The target is an HTH merR-type domain-containing protein from Actinomycetota: MVEVKVADGLTVGQVAEASGVAASAVRFYGQHGLISSVRTSGNQRRFGPDAACRVKVARVSQRIGLTVAEVAAVLAELPSDPTPADWGRVHDALVAEAEARIGDLRTQLQLLSSGELLCQL

The starting binder is an antibody Fv: VH: QVQLVQSGAEVKKPGASVKVSCKASGYTRGLGDIHWVRQAPGQGLEWMGYINPLLRTTKYNEKFKGKATMTSDTSASTAYMELSSLRSDDTAVYYCARGLGEDSLHMGYWGQGTTVTVSS VL: DIVMTQSPSTLSASVGDRVTITCKASQSIEDALAWYQQKPGKAPKLLISDATTLQSGVPSRFSGSGSGTEFTLTISSLQPDDFATYFCQQLEDGPYTFGQGTKLEIK

The predicted pose of the binder on its target:
Amino acid sequence: MVEVKVADGLTVGQVAEASGVAASAVRFYGQHGLISSVRTSGNQRRFGPDAACRVKVARVSQRIGLTVAEVAAVLAELPSDPTPADWGRVHDALVAEAEARIGDLRTQLQLLSSGELLCQL
Amino acid sequence: QVQLVQSGAEVKKPGASVKVSCKASGYTRGLGDIHWVRQAPGQGLEWMGYINPLLRTTKYNEKFKGKATMTSDTSASTAYMELSSLRSDDTAVYYCARGLGEDSLHMGYWGQGTTVTVSS
Amino acid sequence: DIVMTQSPSTLSASVGDRVTITCKASQSIEDALAWYQQKPGKAPKLLISDATTLQSGVPSRFSGSGSGTEFTLTISSLQPDDFATYFCQQLEDGPYTFGQGTKLEIK
């Protein structure tokens, strides 16, 4: 099998495949500058080597319940060439956020199970 | 399901302005991109631009810069488009449309359309 | 601006026919293409995203194909509900332009 290299980085399709999201989501993140992209002479988007990881972070963040604006803030914490320590800090922040949201949900479940009427909570 | 409800039809004279609203209801965890699309009588669809209320960003089709102003009120889950200095060729149906999810460009949810008629 | 050209502009067909509508982009848009159906007096309805992905609730007789500059929407066996106007839209680069539309009429 002959591998065809993309001269100026990863295509939308390559990022989508590597990150497990739809191409339309990759285009959304590029359109809004949530992940960095450039345009080729043919006006097609190309992404850096860490784009798939950034998209995965965005997807995990949204699944935890972060808004698109909060996702933008998480991605902005990453420098242009993230080290393993940079990824570790983002990982730890997301774990802490997920744990906080689990705690909040557990509290709400306890209130719902309290025997109080919904309008009294 | 997400539902977009637009303000009612408007009849205006040349030189006036009109502000069309687009209210989102249902489960909307962020509005995503709210697009505006016009359709003149008997004509095709023309993309005017979008606003993303959470990211506070806009992008206009250059053709409509200076004609259209897109704003939003996130607390009311409502996007607005104001058309200024109306001319008879601004007569059209104006649609708002939203992406399928928070992170989709495809316009999967559409308002019912607002007819703006400009006549002397 | 990326120009989207649909063909044919009008298509007459009978229930049961297989029809194909084409959309050509003035430059490569890879797979950044959507197809919409619009009935008179109604808003457009998204049928296909990313050139080939059928939307939930859209009958399986609809399919999309193509990439780069040439795309097709195929309806394998026309039903009475399918007589409408069809639009393509590119989502590669703003302005996110539509094709001029293809009106599908009863023969």
């Amino acid at each position: 099998m002959v591998e065809v290299k993309v001269a100026d980085g990863l295509t939308v399709g390559q990022v989508a495949e590597a990150s497990g999201v739809a191409a339309s989501a990759v285009r959304f993140y590029g359109q809004h500058g949530l992940i960095s992209s450039v345009r080729t002479s043919g006006n097609q988007r190309r992404f850096g080597p860490d784009a798939a990881c950034r998209v995965k972070v965005a997807r995990v963040s949204q699944r935890i319940g972060l808004t698109v604006a909060e996702v933008a803030a998480v991605l902005a914490e990453l420098p242009s060439d993230p080290t393993p320590a940079d990824w570790g800090r983002v990982h730890d922040a997301l774990v802490a956020e997920a744990e906080a949201r689990i705690g909040d949900l557990r509290t709400q479940l306890q209130l719902l199970s309290s025997g109080e009427l919904l309008c009294q909570l | 399901q997400v539902q977009l409800v637009q303000s009612g039809a408007e009849v205006k004279k040349p030189g006036a302005s009109v502000k069309v609203s687009c209210k989102a209801s249902g489960y909307t965890r962020g509005l995503g991109d709210i697009h505006w699309v016009r359709q003149a009588p008997g004509q095709g669809l023309e993309w005017m631009g979008y606003i993303n209320p959470l990211l506070r960003t806009t992008k206009y089709n250059e053709k409509f810069k200076g004609k259209a102003t897109m704003t939003s009120d996130t607390s009311a889950s409502t996007a607005y488009m104001e058309l200024s200095s109306l001319r008879s060729d601004d007569t059209a149906v104006y649609y708002c449309a939203r992406g399928l999810g928070e992170d989709s460009l495809h316009m999967g949810y559409w308002g019912q359309g607002t007819t703006v008629t400009v006549s002397s | 601006d990326i120009v989207m050209t649909q063909s044919p502009s009008t298509l007459s067909a009978s229930v049961g026919d297989r029809v194909t509508i084409t959309c050509k982009a003035s430059q490569s848009i890879e797979d950044a293409l959507a197809w919409y159906q619009q009935k008179p007096g109604k808003a457009p309805k998204l049928l296909i995203s990313d050139a080939t992905t059928l939307q939930s609730g859209v009958p399986s007789r609809f399919s999309g194909s193509g990439s780069g500059t040439e795309f097709t929407l195929t309806i394998s066996s026309l039903q009475p509900d399918d007589f409408a106007t069809y639009f393509c839209q590119q989502l590669e680069d703003g302005p996110y332009t539509f094709g001029q539309g293809t009106k599908l009429e009863i023969k």

The site centres on a helical stretch of the target presenting Ser24, Arg27, Phe28, Tyr29, Gln31 and His32. It is flanked by basic strands carrying Arg39 and Arg46, and by a patch around Gln62 and Val68. Binder residues are marked HC (heavy chain) or LC (light chain), and unmarked residues belong to the target. Numbering runs sequentially along each chain. All structures and binding outcomes here come from a predictive model, not from measurement.

## Mutant 1: LC p.Asp31Gln

LC Asp31 forms a salt bridge with Arg27. Glutamine is predicted to be harmless but no improvement, so the starting design remains the parent sequence, the best so far on which each mutant is built. The amide only grazes Arg27, and other acidic LC residues nearby probably compensate.

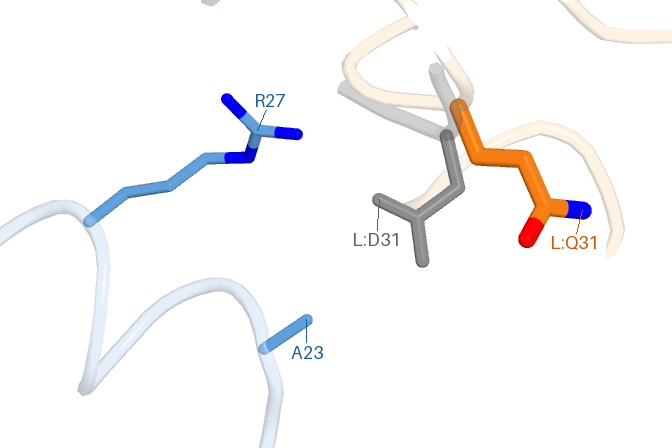
LC p.Asp31Gln is shown with the old side chain in gray, the new one in orange, and target Ala23 and Arg27 in blue. Each close-up shows one of several predicted models, with close polar atoms joined by dashes; the text follows the consensus of the predictions, so the two can differ.

## Mutant 2: HC p.Asp33Ser and LC p.Asp31Tyr

HC Asp33 rests against Phe28 and hydrogen-bonds to His32, while LC Asp31 pairs with Arg27. With both replaced, the modelled interaction gets far weaker, and the pair is dropped. No reliable binding arrangement emerges, so there are no contacts to interpret, and either change could be responsible.

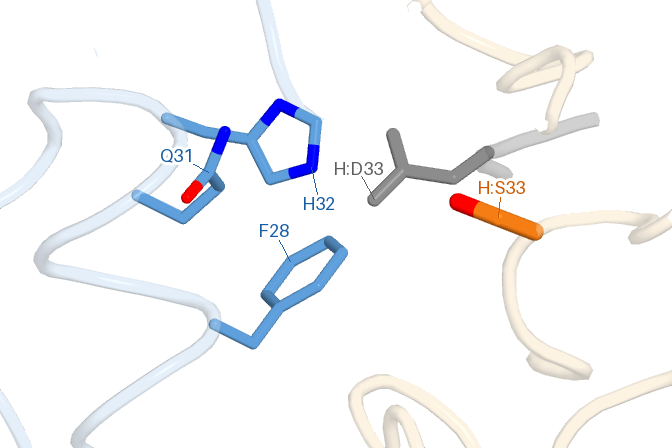
HC p.Asp33Ser appears with target Phe28, Gln31 and His32.

## Mutant 3: HC p.Thr57Asp

HC Thr57, in CDR-H2, just brushes His32. The change is predicted to be helpful and joins the parent sequence. Aspartate lies against His32 and hydrogen-bonds to it, while HC Leu55 picks up Leu34. The loop may simply seat better without threonine, so the gain need not come from the hydrogen bond.

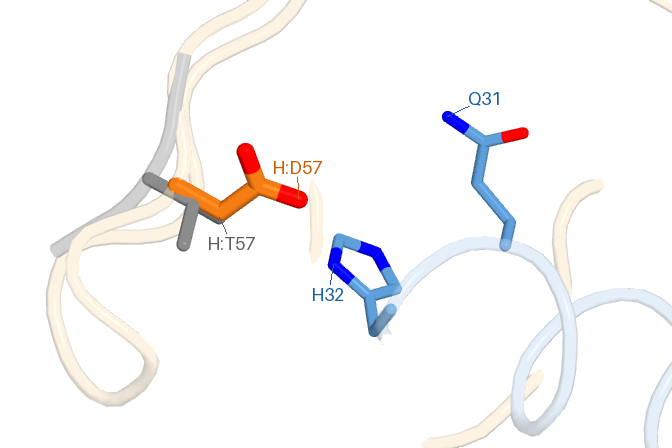
HC p.Thr57Asp is drawn beside target Gln31 and His32.

## Mutant 4: HC p.Leu54Ile

In the same loop, HC Leu54 leans on Val68. Isoleucine is predicted to be damaging and is not kept. It contacts Ala69 instead, and HC Leu55 loses Leu34. Branching close to the backbone may disturb the loop's fit.

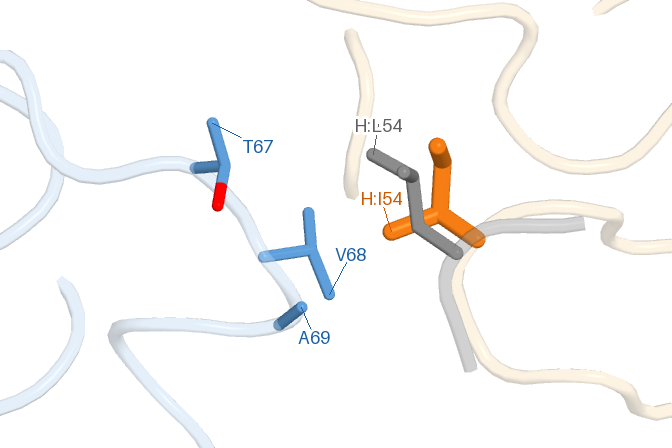
HC p.Leu54Ile is seen with target Thr67, Val68 and Ala69.

## Mutant 5: HC p.Leu54Glu

That leucine against Val68 now gives way to a charged side chain. The modelled interaction gets stronger, and the change is carried forward. Glutamate itself only skims Ala69, and HC Tyr50 loses its packing against Gln31, but CDR-H3 engages more fully: HC Glu102 meets Val68, HC Asp103 forms a salt bridge with Arg59, and HC His106 hydrogen-bonds to Ser24. The benefit therefore looks indirect.

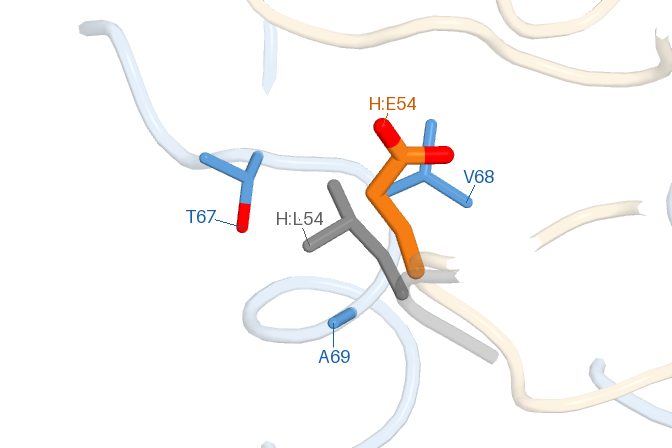
HC p.Leu54Glu appears with target Thr67, Val68 and Ala69.

## Mutant 6: LC p.Leu91Pro

LC Leu91, in CDR-L3, has only marginal contact with Arg27. Proline is predicted to be harmful, leaving the parent sequence unchanged. It is equally peripheral, but HC His106 loses its hydrogen bond to Ser24 and LC Asp50 leaves Ala23, despite added tyrosine packing around Gln31. Proline's backbone constraint may shift the neighbouring loops.

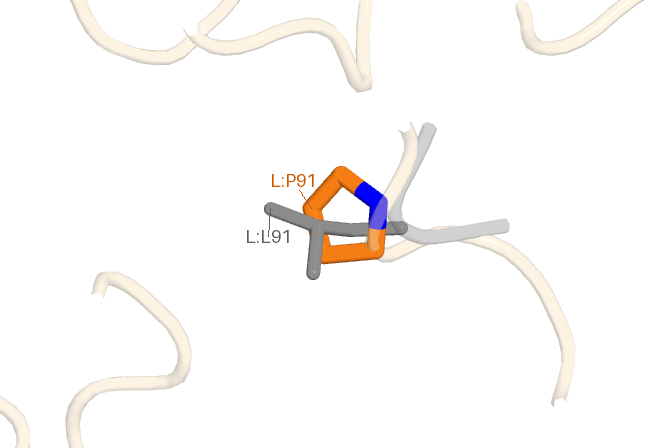
LC p.Leu91Pro is shown with no target residue near enough to draw.

## Mutant 7: LC p.Leu91Thr and LC p.Glu92Gln

LC Leu91 grazes Arg27, whereas LC Glu92 forms salt bridges with Arg27 and Arg39. The pair is predicted to be tolerated without benefit and is not adopted. Threonine stays marginal, and glutamine loses the bridges but keeps a backbone hydrogen bond to Arg39. New contacts with Asn43 and a bridge from LC Asp50 to Arg27 may make up the difference.

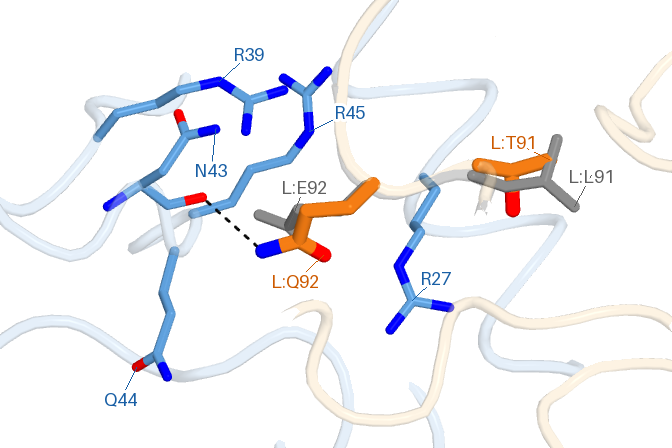
LC p.Glu92Gln and LC p.Leu91Thr are drawn with target Arg27, Arg39, Asn43, Gln44 and Arg45.

## Mutant 8: HC p.Asp57Ser

HC Asp57 holds His32 through packing and a hydrogen bond. With serine the modelled interaction is about the same, and aspartate stays. Serine scarcely reaches His32, so that bond appears dispensable. The earlier gain may owe more to removing threonine's branched side chain.

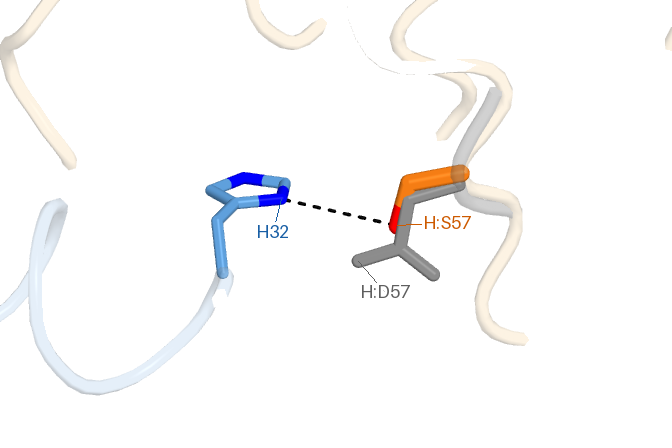
HC p.Asp57Ser is shown beside target His32.

## Mutant 9: HC p.Asp33Leu and LC p.Ile29Ala

HC Asp33 sits against Phe28 and His32, hydrogen-bonding to the latter, and LC Ile29 brushes Arg27. Together the changes are predicted to be severely damaging and are discarded. Both new residues make only glancing contact, and CDR-H3 loses interactions with Ser24, Tyr29 and Val68. Both mutants lacking HC Asp33 fare very badly, which suggests an anchoring role, though neither isolates it.

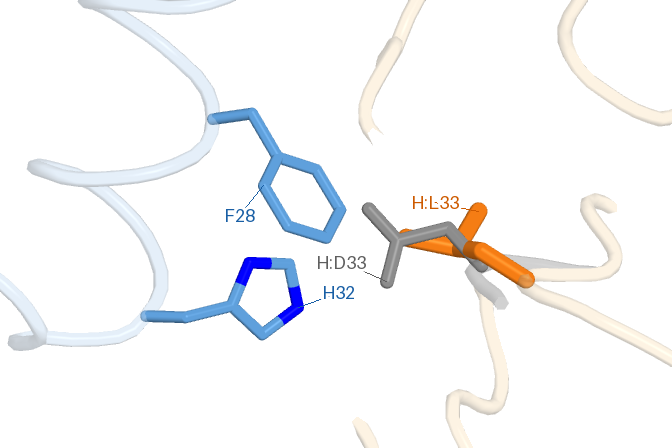
HC p.Asp33Leu appears with target Phe28 and His32.

## Mutant 10: LC p.Ala32Gly and LC p.Gly94Pro

LC Ala32, in CDR-L1, rests on Arg27, while LC Gly94, in CDR-L3, has no lasting target contact. This combination is predicted to be advantageous and becomes the parent sequence. Proline and HC Tyr50 both settle against Gln31. Glycine largely releases Arg27, which gains a hydrogen bond from the LC Ile29 backbone. Extra room for the arginine, a stiffer CDR-L3, or both could explain the gain.

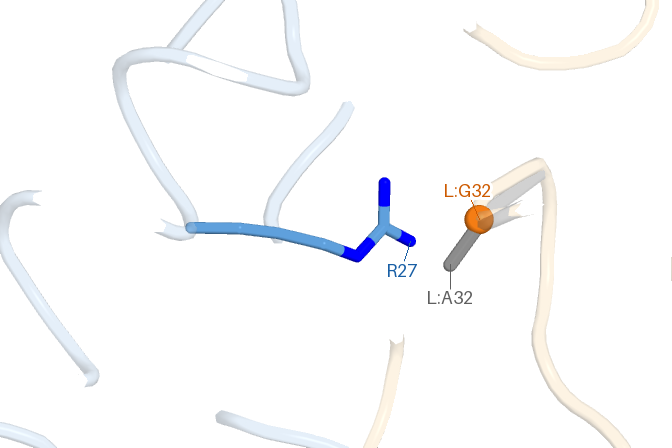
LC p.Ala32Gly is seen beside target Arg27.

## Mutant 11: HC p.Asp103Glu and LC p.Gly32Asp

HC Asp103 lies against Phe28 and Tyr29, hydrogen-bonds to Tyr29 and pairs with Arg59; LC Gly32 hardly meets Arg27. The modelled interaction gets weaker, so the parent sequence stands. Glutamate trades Arg59 for Gln62, and the new aspartate forms a salt bridge with Arg27. However, HC Asp33 loses Phe28 and HC His106 loses Ser24, so the added pairing may come at the expense of the central fit.

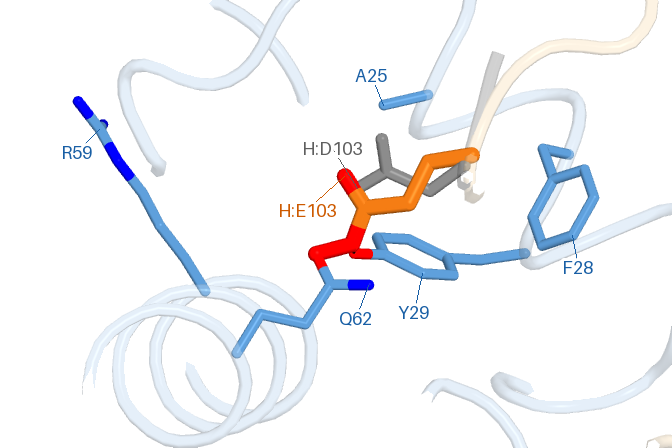
HC p.Asp103Glu is drawn with target Ala25, Phe28, Tyr29, Arg59 and Gln62.

## Mutant 12: HC p.Pro53Ala

HC Pro53, in CDR-H2, makes no persistent contact with the target. Alanine is predicted to be neutral and is not retained. It also stays clear of the target, and although HC Arg29 loses a hydrogen bond to the Leu66 backbone, the loop seems not to need proline's rigidity.

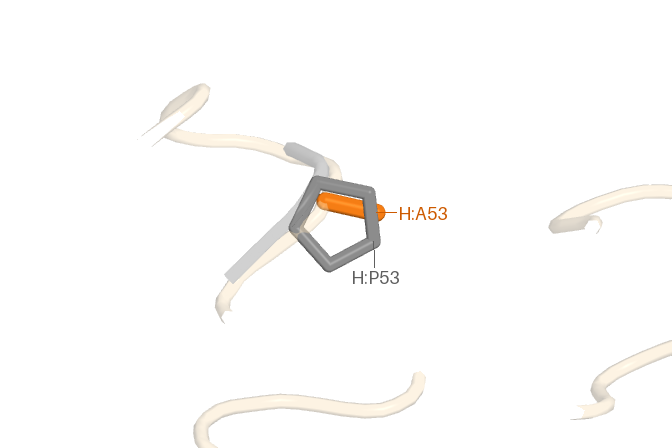
HC p.Pro53Ala appears without target residues, none being close enough.

## Mutant 13: HC p.Asp57Glu

This change lengthens the acid that touches and hydrogen-bonds to His32. Predicted binding holds level, and the parent sequence keeps aspartate. Glutamate preserves both interactions, with some reshuffling elsewhere. The position apparently accepts several polar side chains that lack threonine's branching.

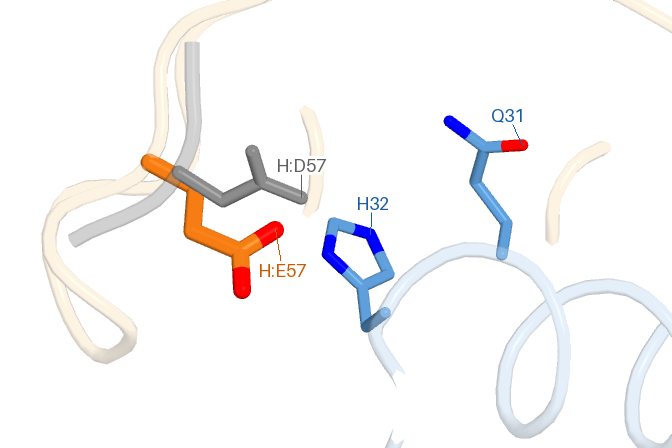
HC p.Asp57Glu is shown with target Gln31 and His32.

## Mutant 14: HC p.Asp103Glu and HC p.His106Asp

In CDR-H3, HC Asp103 engages Phe28, Tyr29 and Arg59, while HC His106 touches and hydrogen-bonds to Ser24. The modelled interaction gets stronger, and both changes are kept. Glutamate gives up Arg59 but retains the aromatic contacts and reaches Gln62 and Val68. HC Asp106 only skims Ser24, which now makes a backbone-to-backbone hydrogen bond with HC Leu105. The smaller residue may let the loop settle closer. Since mutant 11 also carries HC Glu103, the accompanying change evidently matters.

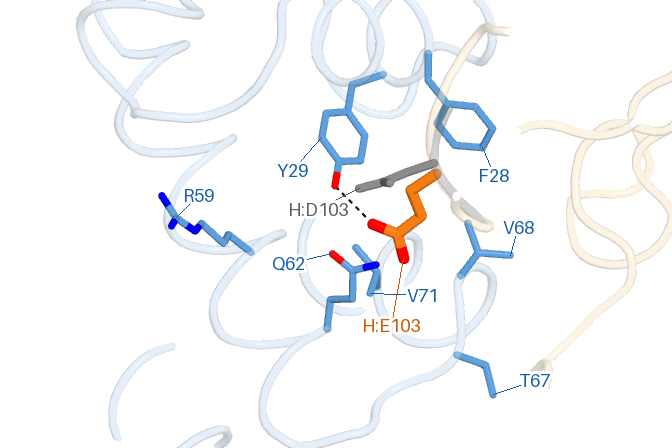
HC p.Asp103Glu is seen among target residues including Phe28, Tyr29, Arg59, Gln62 and Val68.

## Mutant 15: LC p.Ser28His

LC Ser28, in CDR-L1, hydrogen-bonds through its backbone to Gln44. Histidine is predicted to be tolerated, with no advantage, and is left out. It keeps that bond and adds packing against Gln44. A backbone contact probably cares little about the side chain.

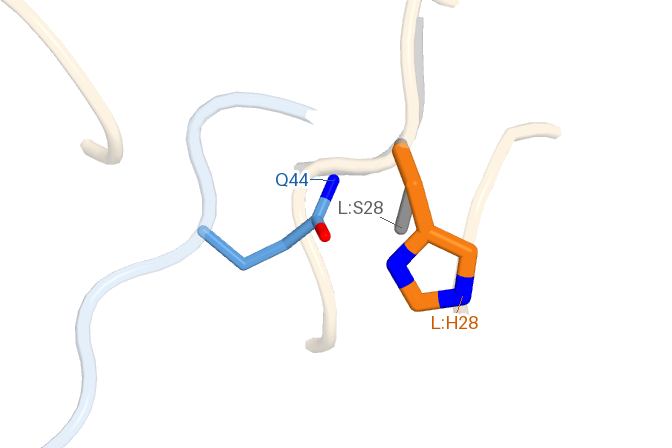
LC p.Ser28His is drawn beside target Gln44.

## What the target favors

The best design is mutant 14, whose modelled interaction is far stronger than that of the starting binder: VH: QVQLVQSGAEVKKPGASVKVSCKASGYTRGLGDIHWVRQAPGQGLEWMGYINPELRDTKYNEKFKGKATMTSDTSASTAYMELSSLRSDDTAVYYCARGLGEESLDMGYWGQGTTVTVSS VL: DIVMTQSPSTLSASVGDRVTITCKASQSIEDGLAWYQQKPGKAPKLLISDATTLQSGVPSRFSGSGSGTEFTLTISSLQPDDFATYFCQQLEDPPYTFGQGTKLEIK

Its confidently predicted interface incorporates HC p.Leu54Glu, HC p.Thr57Asp, HC p.Asp103Glu, HC p.His106Asp, LC p.Ala32Gly and LC p.Gly94Pro.

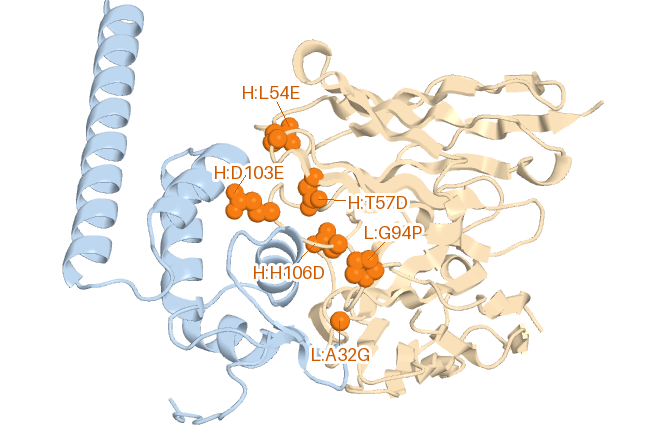
The whole final complex shows the target in pale blue, the binder in pale orange, and side chains that differ from the start as orange spheres.

The predictions favor a close fit around Phe28, Gln31 and His32, with a short acid at HC 33, tyrosines at HC 50 and LC 96 for hydrogen bonding, and leucines at HC 55 and HC 105 for hydrophobic packing. In CDR-H2 they prefer glutamate at HC 54 and aspartate, glutamate or serine at HC 57. In CDR-H3 they favor HC Glu103, reaching from Tyr29 to Val68, together with HC Asp106.

Acids at LC 30, 31, 92 and 93 complement Arg27, Arg39 and Arg46, although not every salt bridge appears necessary, and LC Gly32 with LC Pro94 is favored as a pair. The predictions argue against isoleucine at HC 54, threonine at HC 57 and proline at LC 91. Less certainly, because only paired changes test them, they also discourage replacing HC Asp33 or putting aspartate at LC 32.